# Redesigning an antibody Fv against a nuclease

The target was a nuclease, or possibly one domain of it: MSCRTLVVAGMLSLFGAIAPVHADPCEAPLPSQPGVRFSGVVRYVGDGDGLCVGKTADPEEWIEVRLADFNAAELHQPGGTAAKTALERIALHHEVICTTEGGSSGRVISYDRVIARCQIGTDSIGDLLRHAGVTEGGN

The starting Fv, with VH and VL each numbered sequentially from its first residue: VH: QVQLVQSGAEVKKPGSSVKVSCEASGVSIDNFVLSWVRQAPGQGLEWMGGIYPVLGRINYAQKFQGRVTITADGLTSTVYMELSRLRSEDTAVYFCARQPLLRHVSDGDRGIWGQGTMVTVSA VL: DIQMTQSPSSLSASVGDRVTITCRASQSVNKKLNWYQQKPGKAPSLLIFSASNLDSGVPSRFSGSGSGTDFTLTISSLQPEDFATYYCQQRYLLKYTFGQGTKVEIK

Predicted starting complex, target first:
């Protein structure tokens, strides 16, 4: 069997039903406590509710955020690409301030992302997405 | 397990170019920074440049700027390094290497190197 | 490009000796500094990342310290398998320059 077949083996033999996982470049350690504030520039957008914030151009300093106040369609579902494009238009390259939010358990990390509310100036990014007409999924 | 497999040894004349390939198996090349590092016989390691495909970011060491070109083909998970205007001092083993990043500290696989490609430049 | 100056370029030591290798950067790299070991005819292998963290499977006799511009690799009790050349590497802003190396010979 060719090496190309083995390269996709990381999908655990689930053919055709699972979209490829897109790795993001955001390598910074994640804050683990609720209420932590951090700031930087949006350096990367992975999907419609995922972005990375960093003070420098070094991806090892980029914190990967799942927006606390917006639930976008998954990237490979209807509306996912449009949500990503809208988040890029609204947030990419803008300076933001983010505050981590805990769920009922107090945990702020989910699926290797920190759950945070992020603002451009006084406007939350979630509100900006809704104002731009982006439809939320099961939020 | 990620493995980096490089193209075979080459003998080149001064003034020509060489293109070395590095194929990643078991993972997409989008997931990490891949560098080219060379080592002349009896000498130290010399970083030439690197690529981080998800960002489209390519960096070259100043010494090699203008002579080295690094490209990637995501469909074949292969990165290429081409060095032009070869001279005898370019005789070296050329390695590709996955560079360690912070979020991978627990993977145990932070520094993966190809087997090396010997390039000999002689008249 | 950030210049990395490694000292000494070579040394000879006996089994059991404490060995210290230093690396200086021309500007701050914070803790973005790796150490590699290379044995003859082999590709380098990672020993220490981010100045002081041992990679998986690296013996505890290896340790790293430093931040900013000055970094140290220490082998607390040299073993016969530690005959190798050691390199520091900075990784600031996705640029990865090496020191010139330190060859450690077991006498």
């Amino acid at each position: 069997m060719s090496c190309r077949t083995l390269v996709v083996a990381g999908m655990l033999s689930l053919f055709g039903a699972i979209a490829p996982v897109h790795a993001d470049p955001c390598e910074a350690p994640l804050p683990s406590q609720p209420g932590v504030r951090f700031s930087g520039v949006v350096r990367y957008v992975g999907d419609g509710d995922g972005l990375c914030v960093g003070k420098t151009a070094d991806p090892e300093e980029w914190i990967e955020v799942r927006l606390a106040d917006f639930n976008a369609a998954e990237l490979h579902q209807p509306g996912g690409t449009a949500a990503k494009t809208a988040l890029e238009r609204i947030a990419l390259h803008h300076e933001v301030i983010c505050t981590t939010e805990g769920g009922s358990s107090g945990r702020v990390i989910s699926y290797d992302r920190v759950i945070a509310r992020c603002q451009i100036g006084t406007d939350s990014i979630g509100d900006l997405l809704r104002h731009a007409g982006v439809t939320e999924g099961g939020n | 397990q990620v493995q980096l497999v490089q193209s075979g040894a080459e003998v080149k004349k001064p003034g020509s170019s060489v293109k070395v390939s590095c194929e990643a198996s078991g993972v997409s090349i989008d997931n990490f920074v891949l560098s080219w590092v060379r080592q002349a016989p009896g000498q130290g390691l010399e970083w030439m440049g690197g690529i981080y495909p998800v960002l489209g970011r390519i960096n070259y060491a100043q010494k090699f700027q203008g002579r080295v070109t690094i490209t990637a083909d995501g469909l074949t998970s292969t990165v290429y390094m081409e060095l032009s205007r070869l001279r005898s001092e370019d005789t070296a083993v050329y390695f590709c290497a996955r560079q360690p990043l912070l979020r991978h500290v627990s993977d145990g696989d932070r520094g993966i190197w190809g087997q090396g490609t010997m390039v000999t430049v002689s008249a | 490009d950030i210049q990395m100056t490694q000292s000494p370029s070579s040394l000879s030591a006996s089994v059991g000796d404490r060995v210290t290798i230093t690396c200086r950067a021309s500007q701050s790299v914070n803790k973005k500094l790796n150490w590699y070991q290379q044995k003859p005819g082999k590709a380098p292998s990672l020993l220490i990342f981010s100045a002081s963290n041992l990679d998986s499977g690296v013996p505890s006799r290896f340790s790293g310290s430093g931040s900013g511009t000055d970094f140290t690799l220490t082998i607390s009790s040299l073993q016969p398998e530690d005959f190798a050349t050691y390199y520091c590497q900075q990784r600031y802003l996705l640029k990865y320059t090496f020191g010139q190396g330190t060859k450690v010979e077991i006498k």

All structures and binding effects here were computed, and only experiments could confirm them.

## Round 1: VH Q99R and VH D107P

The variant carrying Q99R and D107P, both in CDR-H3, was predicted to bind far less strongly than its parent, the starting design. Neither VH Gln99 nor VH Asp107 had made steady contact with the target, yet the variant could not be placed on it reliably. Proline restricts the backbone and may have distorted the loop, but the two effects could not be separated. Both changes were dropped.

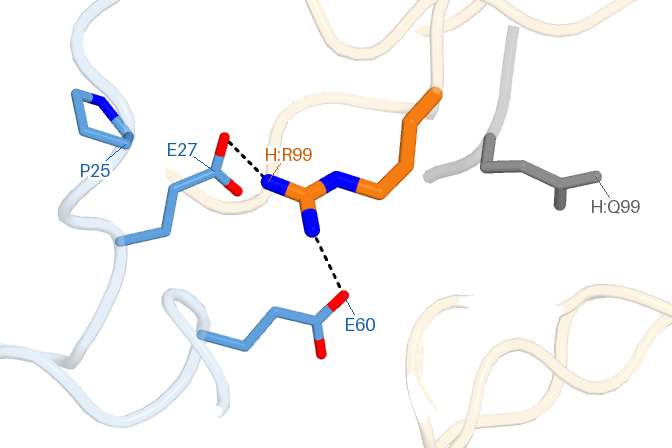
VH Q99R near target Pro25, Glu27 and Glu60, with the old side chain in gray, the new one in orange and target residues in blue. Here and below, any dashes link polar atoms that lie close in one sampled model; the text goes by what most predictions agree on, which may be fewer bonds.

## Round 2: VH Q99R and VH L102I

In terms of predicted binding, Q99R with L102I made the Fv inferior to the parent. VH Leu102, in CDR-H3, had rested against target Glu27, Pro29 and Glu60, whereas the variant had no dependable binding geometry. Isoleucine is as hydrophobic as leucine but branches closer to the backbone, which may have spoiled the fit. Arg99 could also have contributed, and the parent stayed.

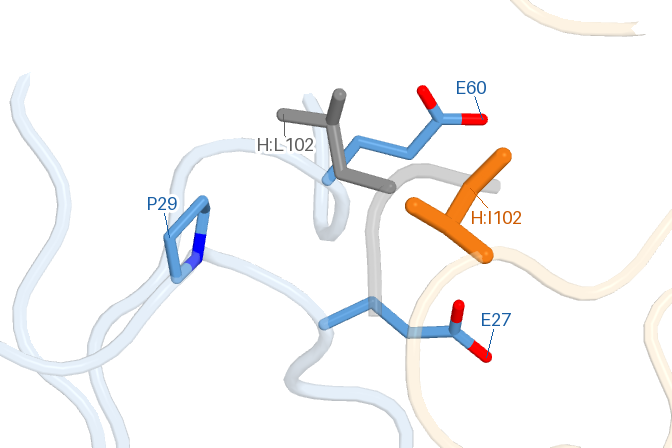
VH L102I with target Glu27, Pro29 and Glu60.

## Round 3: VH V27W and VH Y52E

V27W and Y52E rendered the Fv a much weaker binder in the prediction. VH Val27 in CDR-H1 had no lasting target contact, but VH Tyr52 in CDR-H2 had lain against target Pro25 and Pro59. Aromatic rings pair well with proline rings, so glutamate plausibly removed useful packing while bringing negative charge to an acidic surface. With no trustworthy pose and a bulky tryptophan added too, that remained an inference. Neither change was kept.

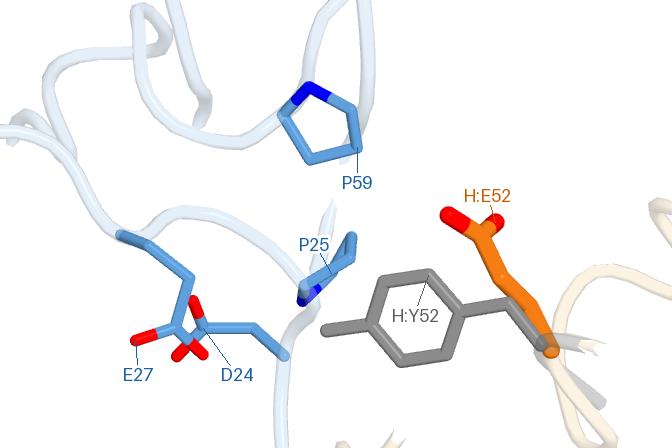
VH Y52E, laid onto the parent's pose, with target Asp24, Pro25, Glu27 and Pro59.

## Round 4: VH G26M and VL R91K

Together, G26M and R91K sharply lowered the computed affinity. VL Arg91 in CDR-L3 had pressed against target Glu60 and formed a salt bridge with it. Lysine keeps the charge but lacks arginine's broad, flat hydrogen-bonding group. VH Gly26 in CDR-H1 had made no steady contact, though glycine can permit backbone turns that methionine disfavors. Either change might explain why the variant found no convincing pose, and both were discarded.

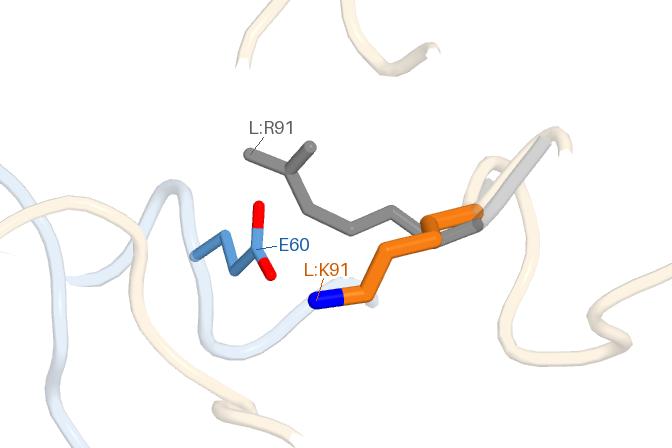
VL R91K, superimposed on the parent's pose, with target Glu60.

## Round 5: VH V27L and VL L94Y

Modelled binding under V27L and L94Y was severely impaired. VL Leu94 in CDR-L3 had made a nonpolar contact with target Pro59, while VH Val27 had no regular partner on the target. The variant's placement was too uncertain to show what either larger side chain did, so the contacts left the loss unexplained. The parent was retained.

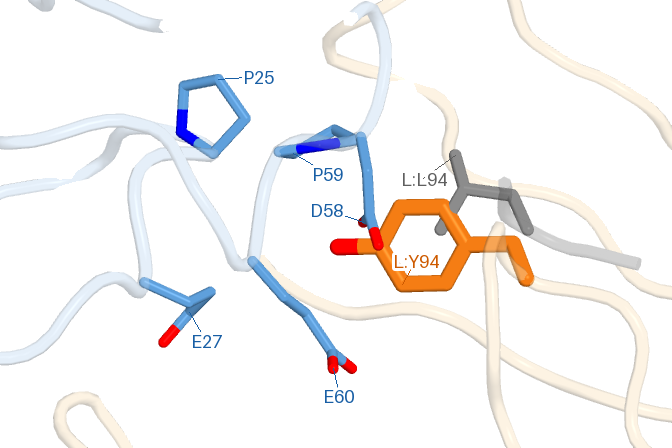
VL L94Y with target Pro25, Glu27, Asp58, Pro59 and Glu60.

## Round 6: VH L55M and VH R103H

The L55M and R103H variant appeared, by computation, to bind far more weakly than the parent. VH Leu55 in CDR-H2 had nestled against target Pro25, Pro59 and Trp62. VH Arg103 in CDR-H3 had formed salt bridges with target Glu64 and Asp112, hydrogen-bonded to the backbone of Cys26 and Asp112, and packed against Glu27 and Leu30. Its own backbone also bonded to Glu27.

Histidine is shorter and mostly uncharged at neutral pH, so it probably could not sustain that network. No reliable pose emerged, however, and the methionine's share was unknown. The pair was set aside.

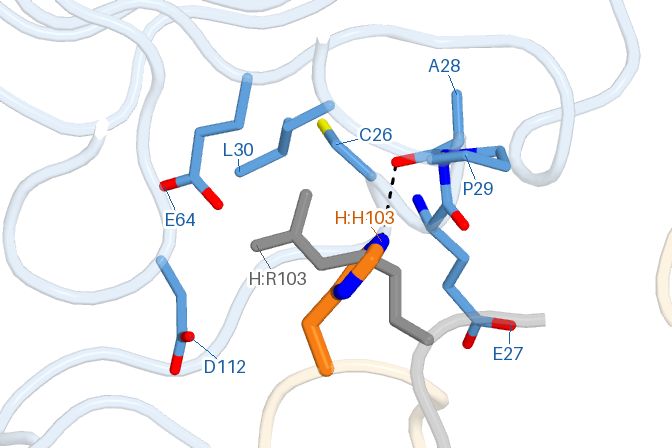
VH R103H with target Cys26, Glu27, Ala28, Pro29, Leu30, Glu64 and Asp112.

## Round 7: VH L55V and VH L102Y

As a binder, the Fv with L55V and L102Y was predicted to be far inferior to the parent. Valine shortened the side chain that had reached target Pro25, Pro59 and Trp62, while tyrosine enlarged the one beside Glu27, Pro29 and Glu60. The variant did not settle into a credible complex, perhaps because these sites needed leucine's shape as well as its nonpolar character. Both leucines stayed.

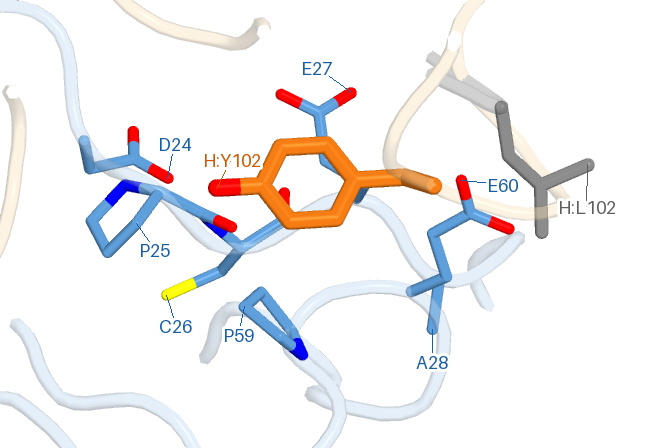
VH L102Y, placed on the parent's pose, with target Asp24, Pro25, Cys26, Glu27, Ala28, Pro59 and Glu60.

## Round 8: VH L101R and VL D55E

L101R and D55E left the Fv neither clearly more nor less potent in modelled binding. VH Leu101 in CDR-H3 had touched target Glu27 and Glu60, acidic residues whose charge it could not complement. Arg101 still lay against Glu27, but added a salt bridge to it and a hydrogen bond to the backbone of target Asp24. VL position 55, in CDR-L2, made no steady contact with either side chain.

The pose shifted, and VH Asn31 gained backbone-directed hydrogen bonds to target Ala23 and Asp24, along with packing against Asp24. Meanwhile VH Leu102 left target Pro29, and VH Arg103 lost its salt bridge to Glu64 and its bond to the Asp112 backbone. Gains and losses apparently cancelled, and the starting design remained the parent.

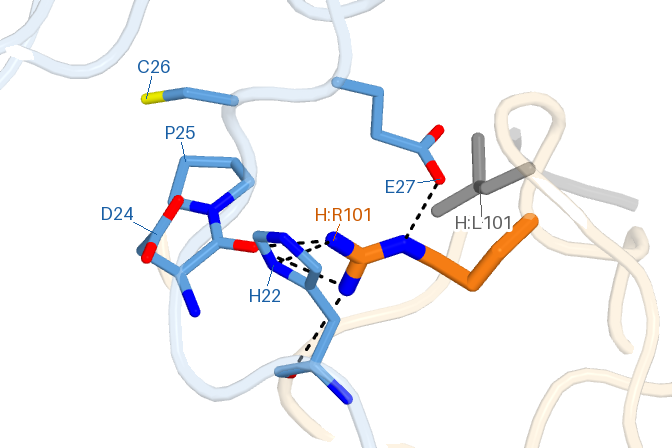
VH L101R, with the old binder laid onto the new pose, beside target His22, Asp24, Pro25, Cys26 and Glu27.

## Round 9: VH Y52K and VH L102F

The computed effect of Y52K with L102F was a steep fall in affinity, and the complex could not be modelled with confidence. Lysine removed the VH Tyr52 ring from target Pro25 and Pro59, and phenylalanine put a rigid ring where VH Leu102 had met Glu27, Pro29 and Glu60. Both charges had now fared poorly at position 52, consistent with a need for packing there, although each came with a second change. The parent was unchanged.

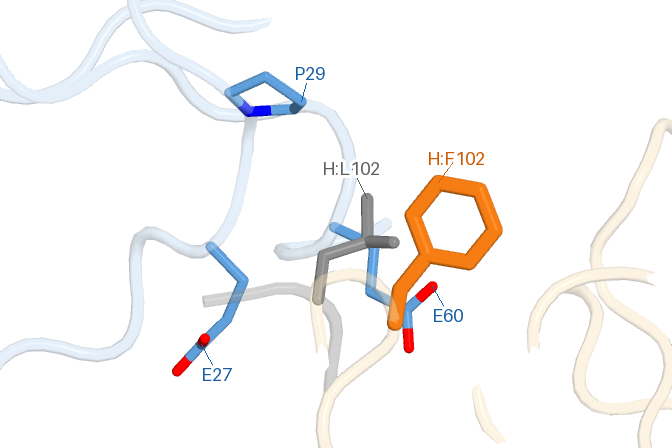
VH L102F, overlaid on the parent's pose, with target Glu27, Pro29 and Glu60.

## Round 10: VH N31F and VH L101R

Predicted binding under N31F and L101R was improved. VH Asn31 in CDR-H1 had touched only target Ala23, whereas the broad ring of Phe31 covered His22, Ala23, Asp24 and Pro25. VH Arg101 again formed a salt bridge with target Glu27 and bonded to the Asp24 backbone. It also hydrogen-bonded to His22 and lay along His22, Pro25 and Glu27.

The pose moved, costing VH Leu102 its contact with target Pro29 and VH Arg103 its bond to the Asp112 backbone, but this time the Glu64 salt bridge survived. Comparison with round 8 suggested that Phe31 tipped the balance, though it was never tested alone. Both changes were carried into the new parent.

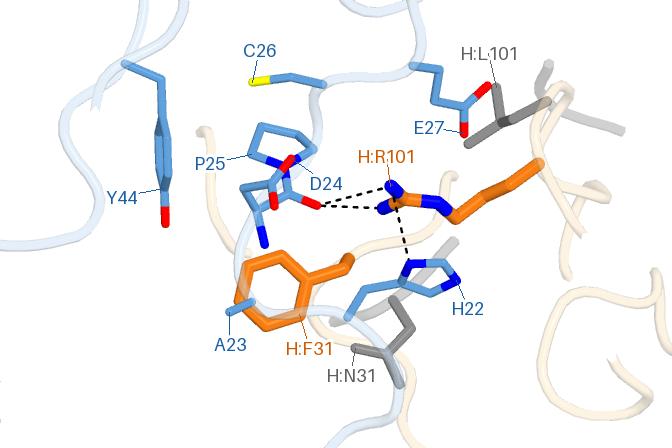
VH L101R and VH N31F with target His22, Ala23, Asp24, Pro25, Cys26, Glu27 and Tyr44.

## Round 11: VL K32F and VL L93I

The variant with K32F and L93I was expected to bind much less strongly than the new parent. VL Lys32 in CDR-L1 had formed salt bridges with target Asp58 and Glu61, which phenylalanine cannot do. VL Leu93 in CDR-L3 had rested on target Ala57 and Asp58, its backbone bonding to Asp58. Losing the charge was a plausible cause, but isoleucine might also have disturbed that loop, and no firm pose was available to decide. Neither change advanced.

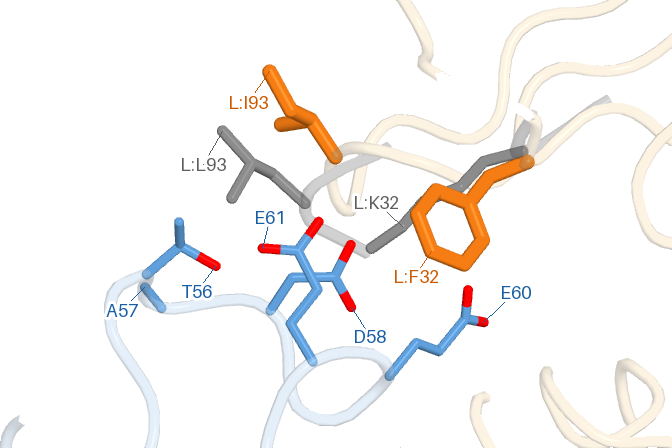
VL K32F and VL L93I, laid onto the parent's pose, with target Thr56, Ala57, Asp58, Glu60 and Glu61.

## Round 12: VH L55F and VL L93I

For modelled binding, L55F with L93I left the Fv far behind the parent, and its position on the target was uncertain. Phenylalanine added bulk where VH Leu55 had met target Pro25 and Trp62. L93I had now appeared in two much weaker variants, hinting that branching near the backbone suited the contact with target Ala57 and Asp58 poorly. Both changes were dropped.

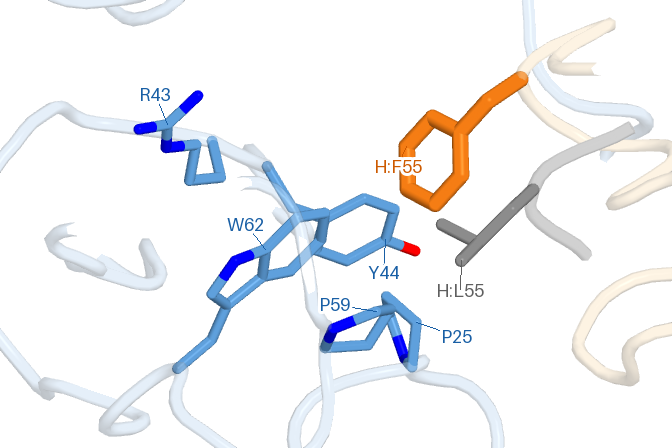
VH L55F with target Pro25, Arg43, Tyr44, Pro59 and Trp62.

## Round 13: VH R57H and VL L94Y

R57H and L94Y made the Fv far less potent in computed binding. VH Arg57 in CDR-H2 had hydrogen-bonded to the backbone of target Ala57, while the shorter histidine made no steady contact. VL Tyr94 touched target Pro59 just as leucine had. The missing bond was the visible loss, but L94Y had also accompanied a large drop in round 5, so the tyrosine could have contributed. The parent stood.

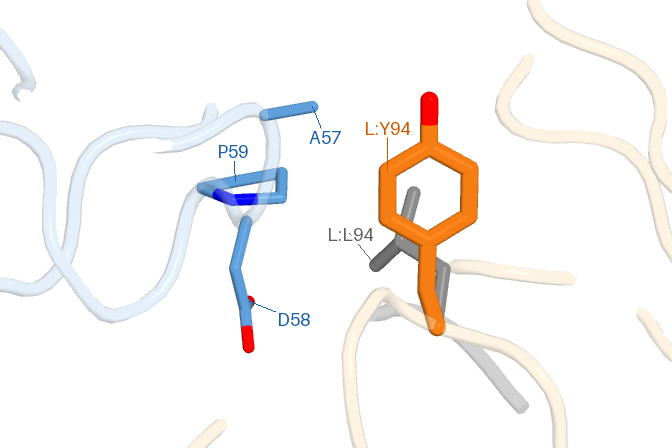
VL L94Y with target Ala57, Asp58 and Pro59.

## Round 14: VH L55F and VH L102P

Combining L55F and L102P lowered the predicted affinity. VH Phe55 kept the contacts with target Pro25 and Trp62 and reached Tyr44. Elsewhere, VH Phe31 also met Tyr44 and VL Lys32 met Glu60, while VH Val54 lost Pro25.

VH Pro102 still touched target Glu27 and Glu60, but the backbone hydrogen bond that Leu102 made to Glu27 in this parent disappeared. Proline has no backbone NH to donate, and that loss may have outweighed the extra packing, though Phe55 could share the blame. Neither change was adopted.

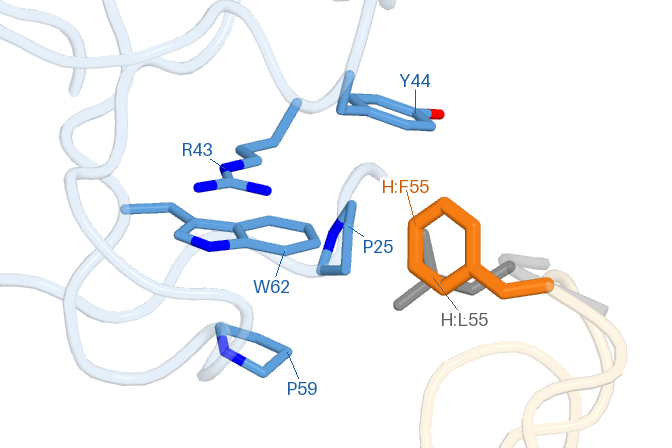
VH L55F with target Pro25, Arg43, Tyr44, Pro59 and Trp62.

## Round 15: VH L34I and VH Q99R

Under L34I and Q99R, computed binding was improved over the parent. VH position 34, in CDR-H1, had no steady target contact before or after. Where VH Gln99 had likewise made none, the longer, positive Arg99 formed salt bridges with target Glu27 and Glu60. VH Arg103 also regained its bond to the target Asp112 backbone, and VH His104 packed against and hydrogen-bonded to Asp112.

Q99R had been part of weaker variants in rounds 1 and 2, so its value presumably depended on context. Those partner changes may have masked it, or it may have needed the shifted pose or Ile34. Both changes were kept.

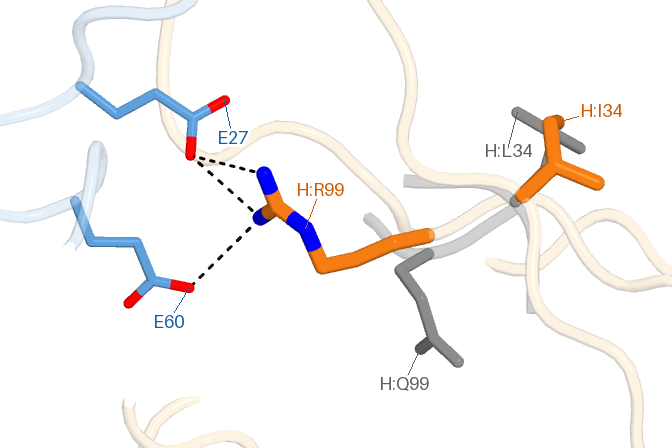
VH Q99R and VH L34I with target Glu27 and Glu60.

## The resulting design

The best design came from round 15 and carried VH N31F, L34I, Q99R and L101R, with VL unchanged. It was predicted to bind far better than the starting Fv, although confidence in its interface was only moderate.

Its sequence was: VH: QVQLVQSGAEVKKPGSSVKVSCEASGVSIDFFVISWVRQAPGQGLEWMGGIYPVLGRINYAQKFQGRVTITADGLTSTVYMELSRLRSEDTAVYFCARRPRLRHVSDGDRGIWGQGTMVTVSA VL: DIQMTQSPSSLSASVGDRVTITCRASQSVNKKLNWYQQKPGKAPSLLIFSASNLDSGVPSRFSGSGSGTDFTLTISSLQPEDFATYYCQQRYLLKYTFGQGTKVEIK

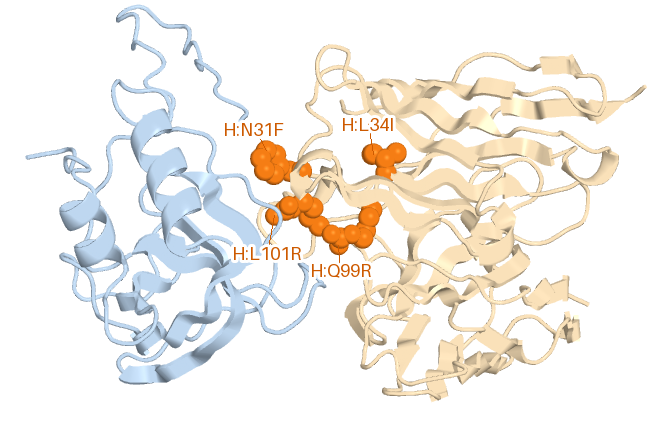
The whole final complex, with the target in pale blue, the binder in pale orange and side chains that differ from the start as orange spheres.

## What this target wants from a binder

The predictions favored long, positive side chains facing the target's acidic, mostly loop-borne site. VH Arg99 paired with target Glu27 and Glu60, VH Arg101 with Glu27, and VH Arg103 with Glu64 and Asp112, supported by VH His104 at Asp112. VL Lys32 served target Asp58 and Glu61, VL Arg91 served Glu60, and VH Arg57 reached the Ala57 backbone.

Among these charges, the models favored well-fitted nonpolar packing: aromatic rings at VH 31 and 52 near target Pro25, with VH Val54 and Leu55 covering Pro25, Tyr44 and Trp62. Leucine was also preferred at VH 102 and VL 93, whose backbones bonded to target Glu27 and Asp58, and at VL 94 against Pro59.

The predictions argued against shortening or neutralizing the basic residues, putting a charge at VH 52, or replacing those leucines, even with close relatives. Changes at VH 26, 27 and 107 also appeared only in weaker variants, despite those positions lacking steady contacts. Because every round paired two changes, these preferences were better supported as a pattern than at any single position.